# Fitting an antibody to S-adenosylmethionine decarboxylase proenzyme

A phenylalanine sits on a strand of the target, just past a loop of proline, glutamate and isoleucine, offering an aromatic ring in a largely polar site. The target is S-adenosylmethionine decarboxylase proenzyme from Alphaproteobacteria, and the binder is an antibody Fv. Every structure and outcome here is a computed prediction, plausible but unconfirmed by measurement.

Target sequence: MNEQKDLDFLIRKDGKTFAGIHLLIDFYQASNLTDKHLIEEALESAASAVNAKKIDICVHKFSQNHGVSGVITLAESHISIHTWPEIFFAAIDVFTCGKCKPHSCIDILKNYLEPSRIEIVERYRGLIA

Starting design: VH: QVQLQQSGPRLVRPSQTLSLTCAISGDSVNSEGVIYSWIRQSPSRGLEWLGRTSVFFGPLNDYAVSVKSRITVNPDTSRNQFTLQLNSVTPEDTALYYCARFLIKEPIEYIWGQGTLVTVSS VL: QSALTQPASVSGSPGQSITISCTGTSSKKGRLHQVSWYQQHPDKAPKVLLYETDERPSGVSSRFSGSKSGNTASLTISGLQAEDQADYHCSSGGNGRVEVFGGGTKLTVL

Structure prediction before any mutation:
């Protein structure tokens, strides 16, 4: 009864219950893919937009191609990015629980990285019932 | 060491197509981490980026808005070169045209061709 | 007009340090992220001095340094020499995606 409220972080869709939702986001012909500090700011802004609490953030810039890989860990969630500046491409994933709004970060990330085309794949994860 | 050699006409009549070639030696045009660009220079406009191609994943082209309707950049892996075609030229297209190769992986290398002065007039 | 503003000319004496500024003009397309700097002598192609705002390619003297604060990037030339007399261009567009140039700065060494 009232203890079922402790599971409100779950996602209910079409009569099924899932642990989370995962957005796989591809940015094509994107900009700013070598800027470590801007990408760190983008991840923090994305986390705020999805209404998730930041736990930690790790961002690394590779010396070979100046690409950036970053992960912001969130309460029961995460957002990550990996950039390939040499092909103008960024791979982003957004994994959140039922209390979050993962789609709310898409326009935020677009403003930071300015892609010409995006592709999004949505997956519900952790089927329970 | 990588070198760029430009070739093409120095005089083009208005309304015709300007075609320039940039040949690459010392590396392949489809190498990973390389961006090829055309940039022109005139006294009135300074340096002006026209377009670029990146060939590794197949041609990924992007063009300046000011010329987008008239420009094509064509990589040619068999001849190890890339070309500029600018259609419907006017005297305002008179400029010194440069090709450039920007290697964005270590060791970083930004190389410009020698330049080709193109005059558009009757 | 260019979205990046440079002074039209600067001058200095041998041994001095000089700074050339490059300022974005709007928060949209003029937003200044990564900047490259090019030196161009008369009748020569531009030569890169700095990329990614402050990185110096092999073979470029450590007398050339770069920085950025807010929407303004700066090229500093220390220990000015006669051969530094040239035109200097900034550009925005990191990672080899050079799309916008400043108007150029003529440096005169007196």
């Amino acid at each position: 009864m009232n203890e079922q409220k402790d599971l409100d972080f779950l996602i209910r869709k079409d009569g099924k219950t899932f642990a989370g939702i995962h957005l796989l986001i591809d940015f094509y012909q994107a900009s700013n893919l070598t800027d470590k500090h801007l990408i760190e700011e983008a991840l923090e802004s994305a986390a705020s937009a999805v209404n998730a609490k930041k736990i930690d953030i790790c961002v690394h810039k590779f010396s070979q191609n100046h690409g950036v890989s970053g992960v912001i860990t969130l309460a029961e969630s995460h957002i990550s990015i990996h950039t390939w500046p040499e092909i103008f491409f960024a791979a982003i994933d957004v994994f959140t629980c039922g209390k979050c709004k993962p789609h709310s970060c898409i326009d935020i990330l677009k403003n930071y990285l300015e892609p010409s085309r995006i592709e999004i794949v949505e997956r519900y994860r952790g089927l329970i019932a | 060491q990588v070198q760029l050699q430009q070739s093409g006409p120095r005089l083009v009549r208005p309304s015709q197509t300007l075609s320039l070639t940039c040949a690459i030696s010392g590396d392949s045009v489809n190498s990973e981490g390389v961006i090829y660009s055309w940039i022109r220079q005139s006294p009135s406009r300074g340096l002006e980026w026209l377009g670029r191609t990146s060939v590794f994943f197949g041609p990924l082209n992007d063009y300046a808005v000011s010329v987008k309707s008239r420009i094509t950049v064509n990589p040619d892996t068999s001849r190890n070169q890339f070309t500029l075609q600018l259609n419907s030229v006017t005297p305002e297209d008179t400029a010194l045209y440069y090709c450039a190769r920007f290697l964005i992986k270590e060791p970083i290398e930004y190389i410009w061709g020698q330049g080709t002065l193109v005059t558009v007039s009757s | 007009q260019s979205a990046l503003t440079q002074p039209a000319s600067v001058s200095g004496s041998p041994g001095q340090s000089i700074t050339i500024s490059c300022t974005g003009t709007s928060s949209k397309k003029g937003r200044l992220h990564q900047v490259s700097w090019y030196q161009q002598h008369p009748d020569k192609a531009p030569k890169v001095l700095l990329y990614e705002t402050d990185e110096r390619p092999s073979g470029v003297s450590s007398r050339f340094s770069g920085s950025k604060s807010g929407n303004t990037a700066s090229l500093t030339i220390s220990g000015l020499q006669a051969e530094d007399q040239a035109d200097y261009h900034c550009s925005s567009g990191g990672n080899g995606r050079v799309e916008v140039f400043g108007g150029g700065t003529k440096l005169t060494v007196l």

Residues are numbered sequentially along each chain rather than by an antibody convention, and "heavy" and "light" mark the binder's residues.

At the start, heavy Ile35 and light Arg97 rest against that phenylalanine, target Phe88. Along the preceding loop, light Asn95 meets target Pro85, heavy Ile104 meets target Glu86, and heavy Phe57 meets target Ile87. Each design is made from the best one so far, called the working design, and compared with it.

## Around the target's Pro85 to Phe88 stretch

Problem: Can the design with heavy I104E and light Q34I/Y51N out-bind the starting design?

Solution: No, it is predicted to fall far short. Heavy Ile104 lies against target Glu86, while light Gln34 grazes target Thr34 and Asp35, and light Tyr51 grazes target His66. The new design has no reliable pose. A glutamate beside target Glu86 could be repelled, but the light substitutions may share the blame.

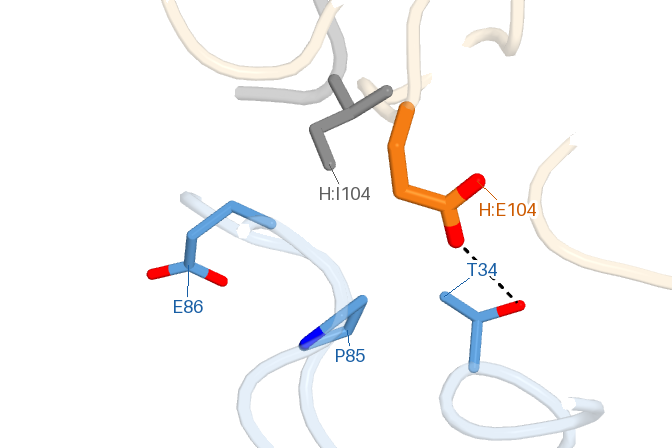
Heavy I104E is shown with the old side chain in gray, the new one in orange, and target Thr34, Pro85 and Glu86 in blue. Dashes in these pictures mark polar contacts in a single prediction; the discussion ignores those that don't recur across predictions.

Problem: Light Q34T/N95P: good idea or bad idea for binding?

Solution: Bad idea; predicted binding drops. Light Asn95 in CDR-L3 rests on target Pro85. Proline removes its amide and restricts the backbone, which might reshape the loop, although the altered complex is too uncertain to show this.

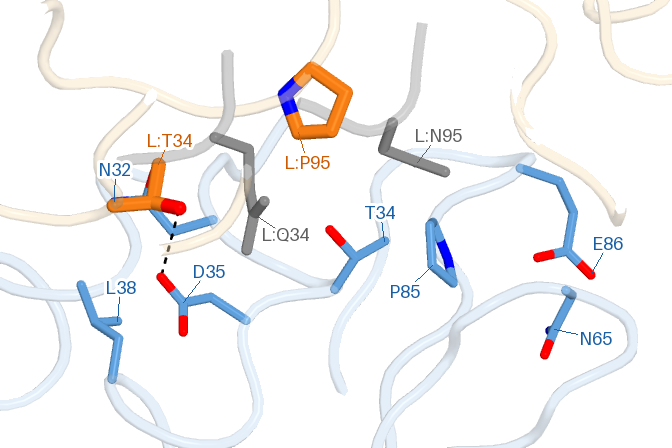
Light Q34T/N95P is shown with target residues including Thr34, Asp35 and Pro85.

Problem: Is light H33Q/N95F harmful or helpful to the complex?

Solution: Harmful, by prediction. Light His33 sits against target Asn32, and light Asn95 against target Pro85; neither replacement can be placed with confidence. Phenylalanine may be too bulky here, or the histidine ring may be missed.

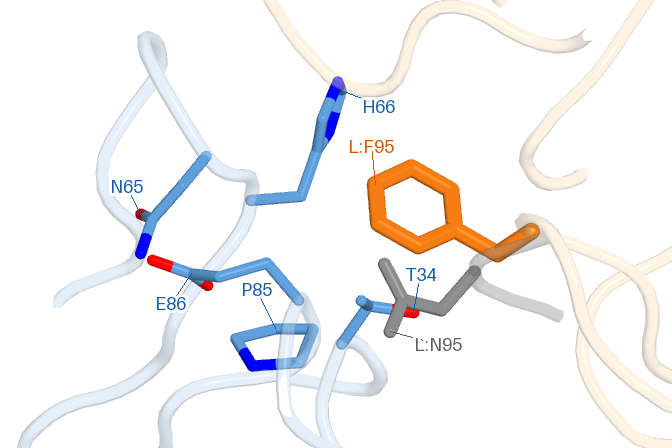
Light N95F is shown near target Thr34, Asn65, His66, Pro85 and Glu86.

Problem: Would heavy R52S/F57L/N61D be considered an affinity-maturing change?

Solution: No, computed affinity stays about flat, and the working design stands. In CDR-H2, heavy Leu57 keeps the phenylalanine's contact with target Ile87 and also reaches Phe88, while heavy Phe56 settles against target Ile87. Heavy positions 52 and 61 lose their faint touches on target Phe88 and Gln29. These gains and losses may cancel.

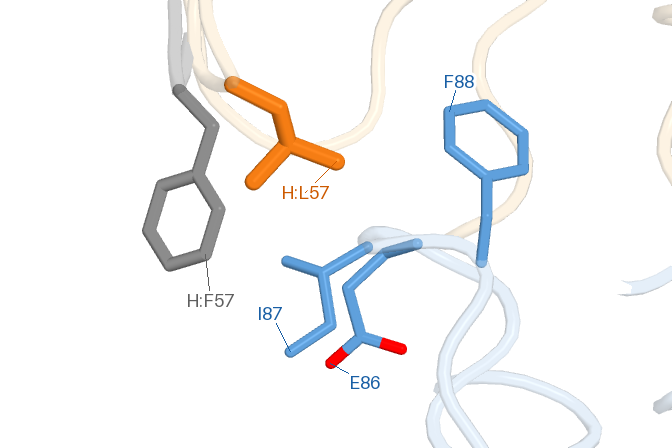
Heavy F57L is shown with target Glu86, Ile87 and Phe88, the old binder overlaid on the new pose.

Problem: True or false: heavy K105T with light N95P would boost affinity.

Solution: False; predicted affinity goes down. Heavy Lys105 in CDR-H3 lies along target Gln64 and Asn65, which a short threonine may not reach. The light-chain proline is again a suspect, and there is no dependable structure to help decide between them.

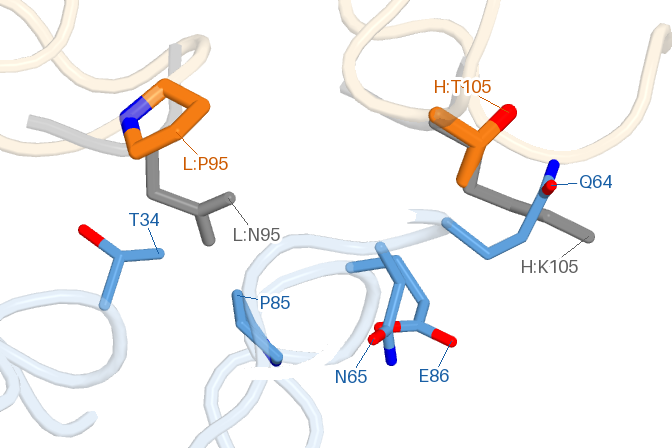
Heavy K105T and light N95P are shown with target residues including Gln64, Asn65 and Pro85.

Problem: Can heavy G33L/I104L with light K29R out-bind the working design?

Solution: Yes, it is predicted to, and it becomes the working design. Heavy Gly33 only brushes target Glu86, whereas leucine packs against Asn65 and Glu86. Heavy Leu104 keeps target Glu86, adds Asn65 and Pro85, and makes a backbone hydrogen bond to His66. Light position 29 has no stable contact before or after.

Elsewhere, heavy Arg52 gains a hydrogen bond to the backbone of target Ala30, while heavy Glu106 and light Glu52 lose theirs to target Gln64 and Thr34. The leucines plausibly help by covering the carbon portions of polar side chains, though neither is tested alone.

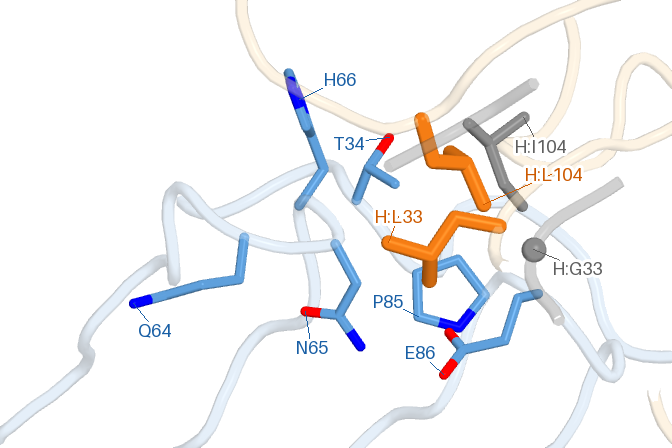
Heavy G33L/I104L is shown with target residues including Asn65, His66, Pro85 and Glu86.

## The ring of target Phe88 and its surroundings

Problem: Is heavy L60V/I108S with light G93S a good idea or a bad one?

Solution: A bad one; modelled binding weakens. Heavy position 60 moves from target Ile87 to Phe88. Heavy Ile108 packs against target His66, which serine scarcely reaches. Light Ser93 adds only glancing contacts with target Ser31 and Glu114 to glycine's touch on Asn32. Lost packing at target His66 is one reasonable explanation.

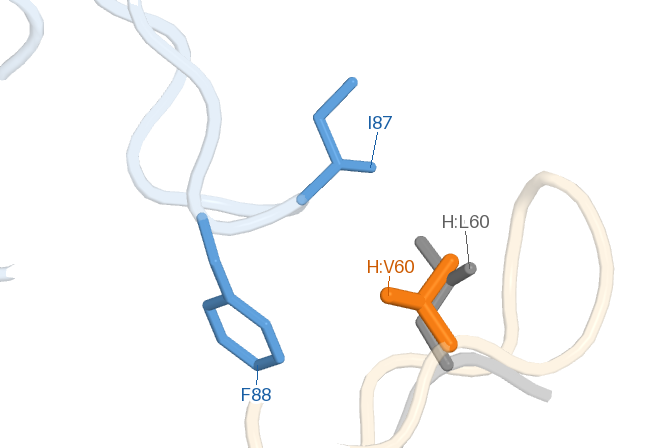
Heavy L60V is shown beside target Ile87 and Phe88.

Problem: Is heavy I35V harmful or helpful to the complex?

Solution: Very harmful, the prediction says. Heavy Ile35 in CDR-H1 presses on target Phe88, and with valine the antibody finds no convincing placement. This lone substitution removes just one carbon, which suggests that the fit against the ring depends on isoleucine's full reach.

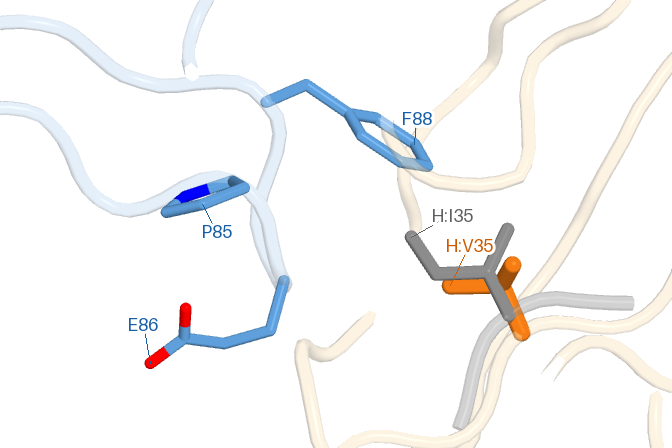
Heavy I35V is overlaid on the earlier pose, with target Pro85, Glu86 and Phe88.

Problem: Would heavy R52Y count as affinity maturation?

Solution: No, it severely erodes predicted affinity. Heavy Arg52 both lies against target Phe88 and hydrogen-bonds to the backbone of target Ala30. Tyrosine yields no trustworthy pose. Its rigid ring might suit an aromatic neighbour, but probably cannot copy the way a flexible arginine also reaches the backbone.

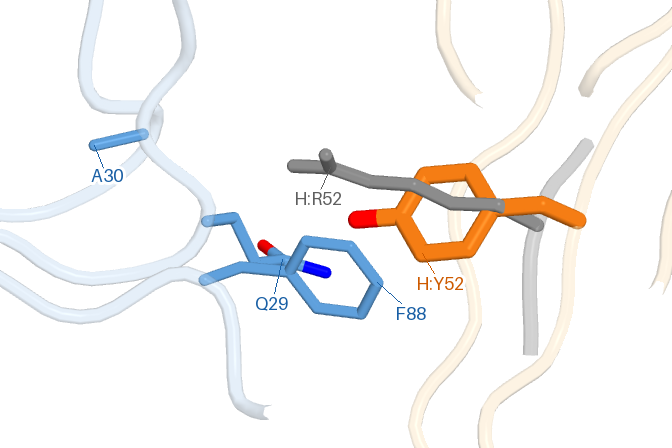
Heavy R52Y is shown with target Gln29, Ala30 and Phe88.

## The target's Ser31 to Asp35 loop

Problem: True or false: heavy L60V with light Q34E would raise affinity.

Solution: False; computed affinity falls. Heavy Val60 again trades target Ile87 for Phe88. Light Glu34 keeps glutamine's packing against target Asp35 and adds a backbone hydrogen bond, but it also brings negative charges together. That repulsion may outweigh the bond.

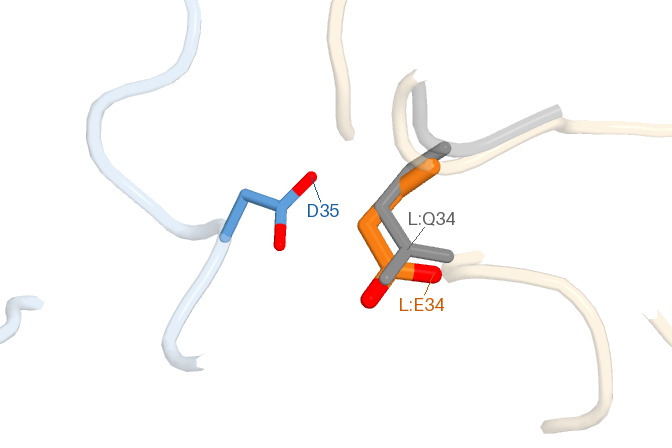
Light Q34E is shown beside target Asp35.

Problem: Can light Q34G/N95P out-bind the working design?

Solution: No, it falls far short in the prediction. The side chains resting on target Asp35 and Pro85 are both replaced, and no clear pose emerges. Glycine may loosen CDR-L1 while proline constrains CDR-L3. Every design with light Pro95 fares worse, though always alongside another substitution.

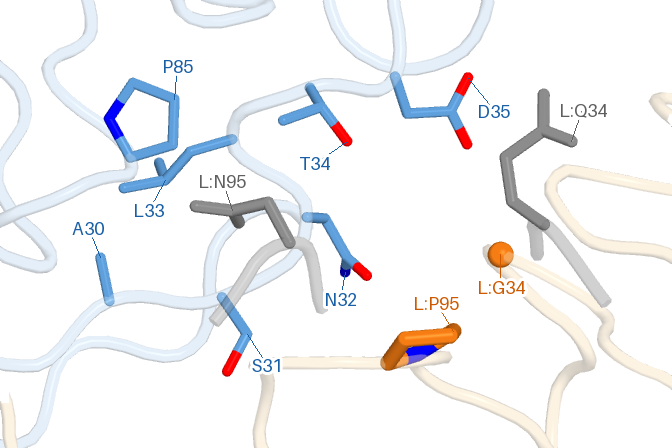
Light Q34G/N95P is overlaid on the earlier pose, with target Ala30 through Asp35 and Pro85.

Problem: How about heavy L60V with light R97D: good idea or bad?

Solution: Good idea; predicted affinity rises, and both substitutions enter the working design. Light Arg97 has by now no lasting target contact. The shorter aspartate packs against target Ser31 and hydrogen-bonds to it and to the backbone of Asn32. Heavy Val60 makes the same shift to target Phe88 seen in two losing designs, so the aspartate, a good hydrogen-bond acceptor, is the likelier contributor, though it is not tested alone.

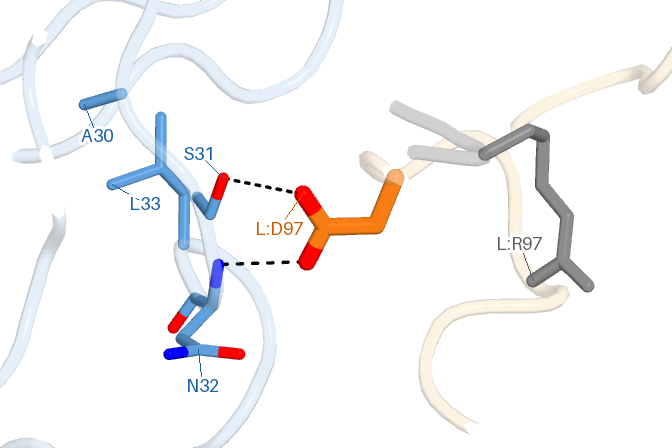
Light R97D is shown with target Ala30, Ser31, Asn32 and Leu33.

## The target's Asn65 loop and Glu41 helix

Problem: Is heavy L33K with light R31S harmful or helpful?

Solution: Harmful to the modelled complex. Heavy Leu33 covers target Asn65 and Glu86. Lysine might seem a natural partner for that glutamate, yet it lies along target Gln64 and Asn65 and forms no salt bridge. Light Ser31 loses arginine's slight touch on target Tyr112. Either change could be responsible.

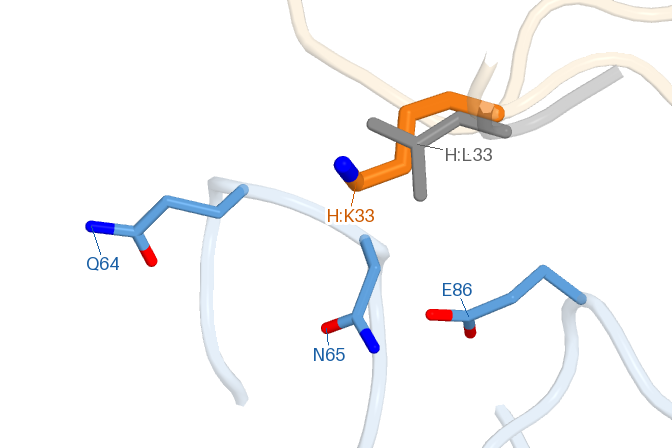
Heavy L33K is shown with target Gln64, Asn65 and Glu86.

Problem: Would light H33Y be considered affinity-maturing?

Solution: No, expected affinity stays about level, so the histidine remains. Light His33 now rests on target Leu38. Tyrosine keeps that contact, adds target Asp35 and hydrogen-bonds to Glu41, while light Lys28 gains a salt bridge with target Glu114. The contacts do not explain why these additions bring no benefit.

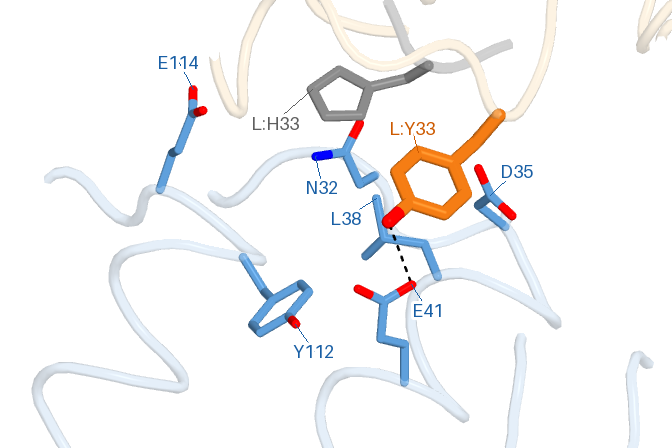
Light H33Y is shown with target residues including Asp35, Leu38 and Glu41.

Problem: True or false: heavy L33H/R52I with light G96W would boost affinity.

Solution: False; predicted affinity drops steeply, leaving no credible pose. Isoleucine cannot make heavy Arg52's side-chain hydrogen bond to target Ala30. Histidine may fit target Asn65 and Glu86 less well than leucine, and tryptophan may crowd the spot where light Gly96 skims target Phe88. Their separate effects are unknown.

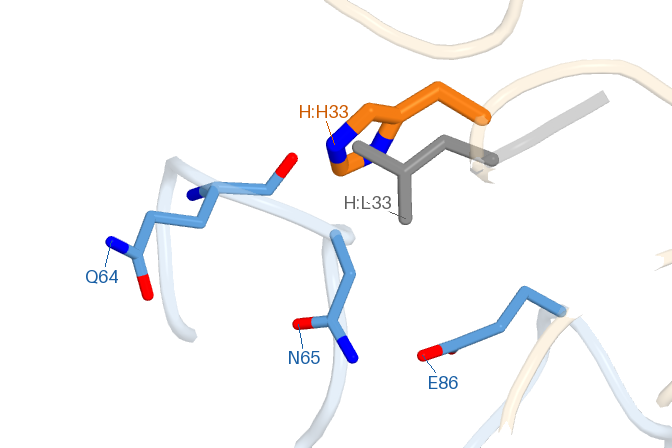
Heavy L33H is overlaid on the earlier pose, with target Gln64, Asn65 and Glu86.

## The backbone around target Gln29

Problem: Can the light V98R design out-bind the working design?

Solution: Yes, by prediction it can, and it becomes the working design. Light Val98 hardly reaches target Ser31. Arginine hydrogen-bonds to the backbones of target Gln29 and Glu114, and to Ser116. Its length and donor-rich tip appear to bridge these segments, outweighing the loss of light Gln34's packing on target Asp35 and light Glu52's salt bridge with target Lys61.

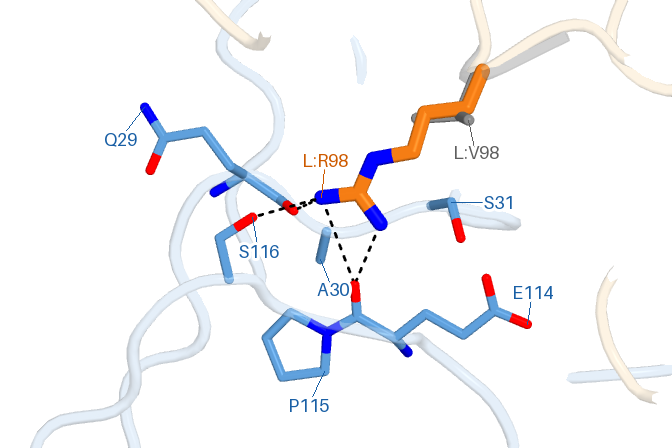
Light V98R is shown with target residues including Gln29, Glu114 and Ser116.

Problem: Heavy R52Y with light R31N/Q34D: good idea or bad idea?

Solution: Bad idea; computed binding drops sharply, and the pose is unresolved. Heavy Arg52, which holds target Ala30 and Phe88, gives way to a tyrosine that is already very damaging alone. Light Arg31 now has a salt bridge with target Glu41 that asparagine cannot keep. Light Gln34 only grazes target Thr34, but an aspartate there might be repelled by nearby target Asp35.

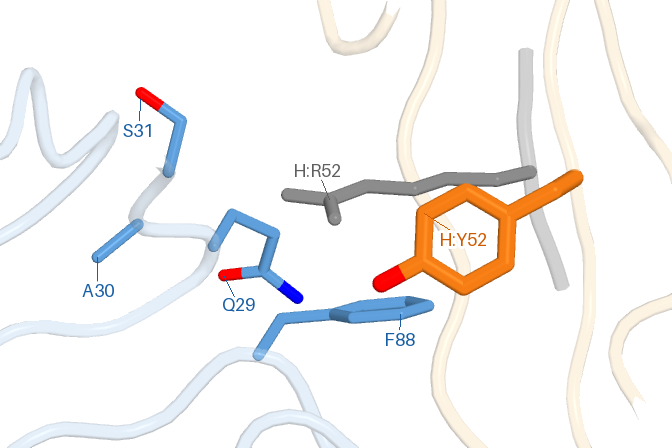
Heavy R52Y is overlaid on the earlier pose, with target Gln29, Ala30, Ser31 and Phe88.

## The whole interface

The best design carries heavy G33L/L60V/I104L and light K29R/R97D/V98R. It is predicted to bind far better than the starting design, with a confidently modelled interface.

Final design: VH: QVQLQQSGPRLVRPSQTLSLTCAISGDSVNSELVIYSWIRQSPSRGLEWLGRTSVFFGPVNDYAVSVKSRITVNPDTSRNQFTLQLNSVTPEDTALYYCARFLLKEPIEYIWGQGTLVTVSS VL: QSALTQPASVSGSPGQSITISCTGTSSKRGRLHQVSWYQQHPDKAPKVLLYETDERPSGVSSRFSGSKSGNTASLTISGLQAEDQADYHCSSGGNGDREVFGGGTKLTVL

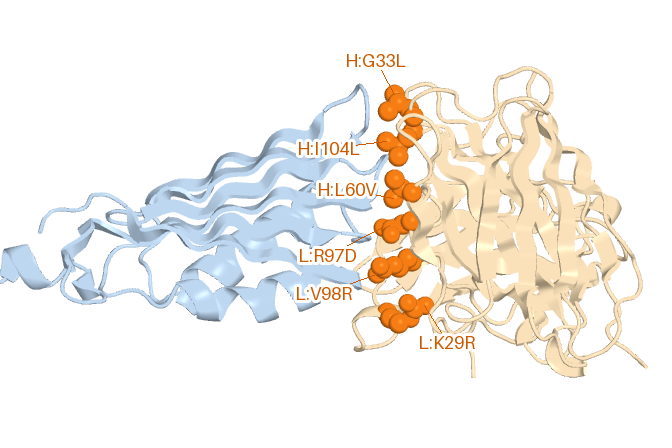
The final complex is shown with the target in pale blue, the binder in pale orange, and the side chains that differ from the start as orange spheres.

The predictions favor a close fit around target Phe88, with isoleucine at heavy 35 and, at heavy 52, an arginine that also reaches the backbone of target Ala30. They also favor a long hydrogen-bond donor, arginine, at light 98, spanning target Gln29, Glu114 and Ser116. These preferences have the clearest support, since each comes from a single substitution.

Evidence from combined substitutions favors leucines at heavy 33 and 104 against target Asn65 and Glu86, and a short acceptor, aspartate, at light 97 beside target Ser31 and Asn32. It also supports keeping light Asn95, which ends up hydrogen-bonded to target Thr34.

The predictions argue against shortening heavy Ile35 or putting tyrosine at heavy 52. More tentatively, they discourage proline or a bulky ring at light 95, and acidic side chains at heavy 104 or light 34, which face the target's own Glu86 and Asp35.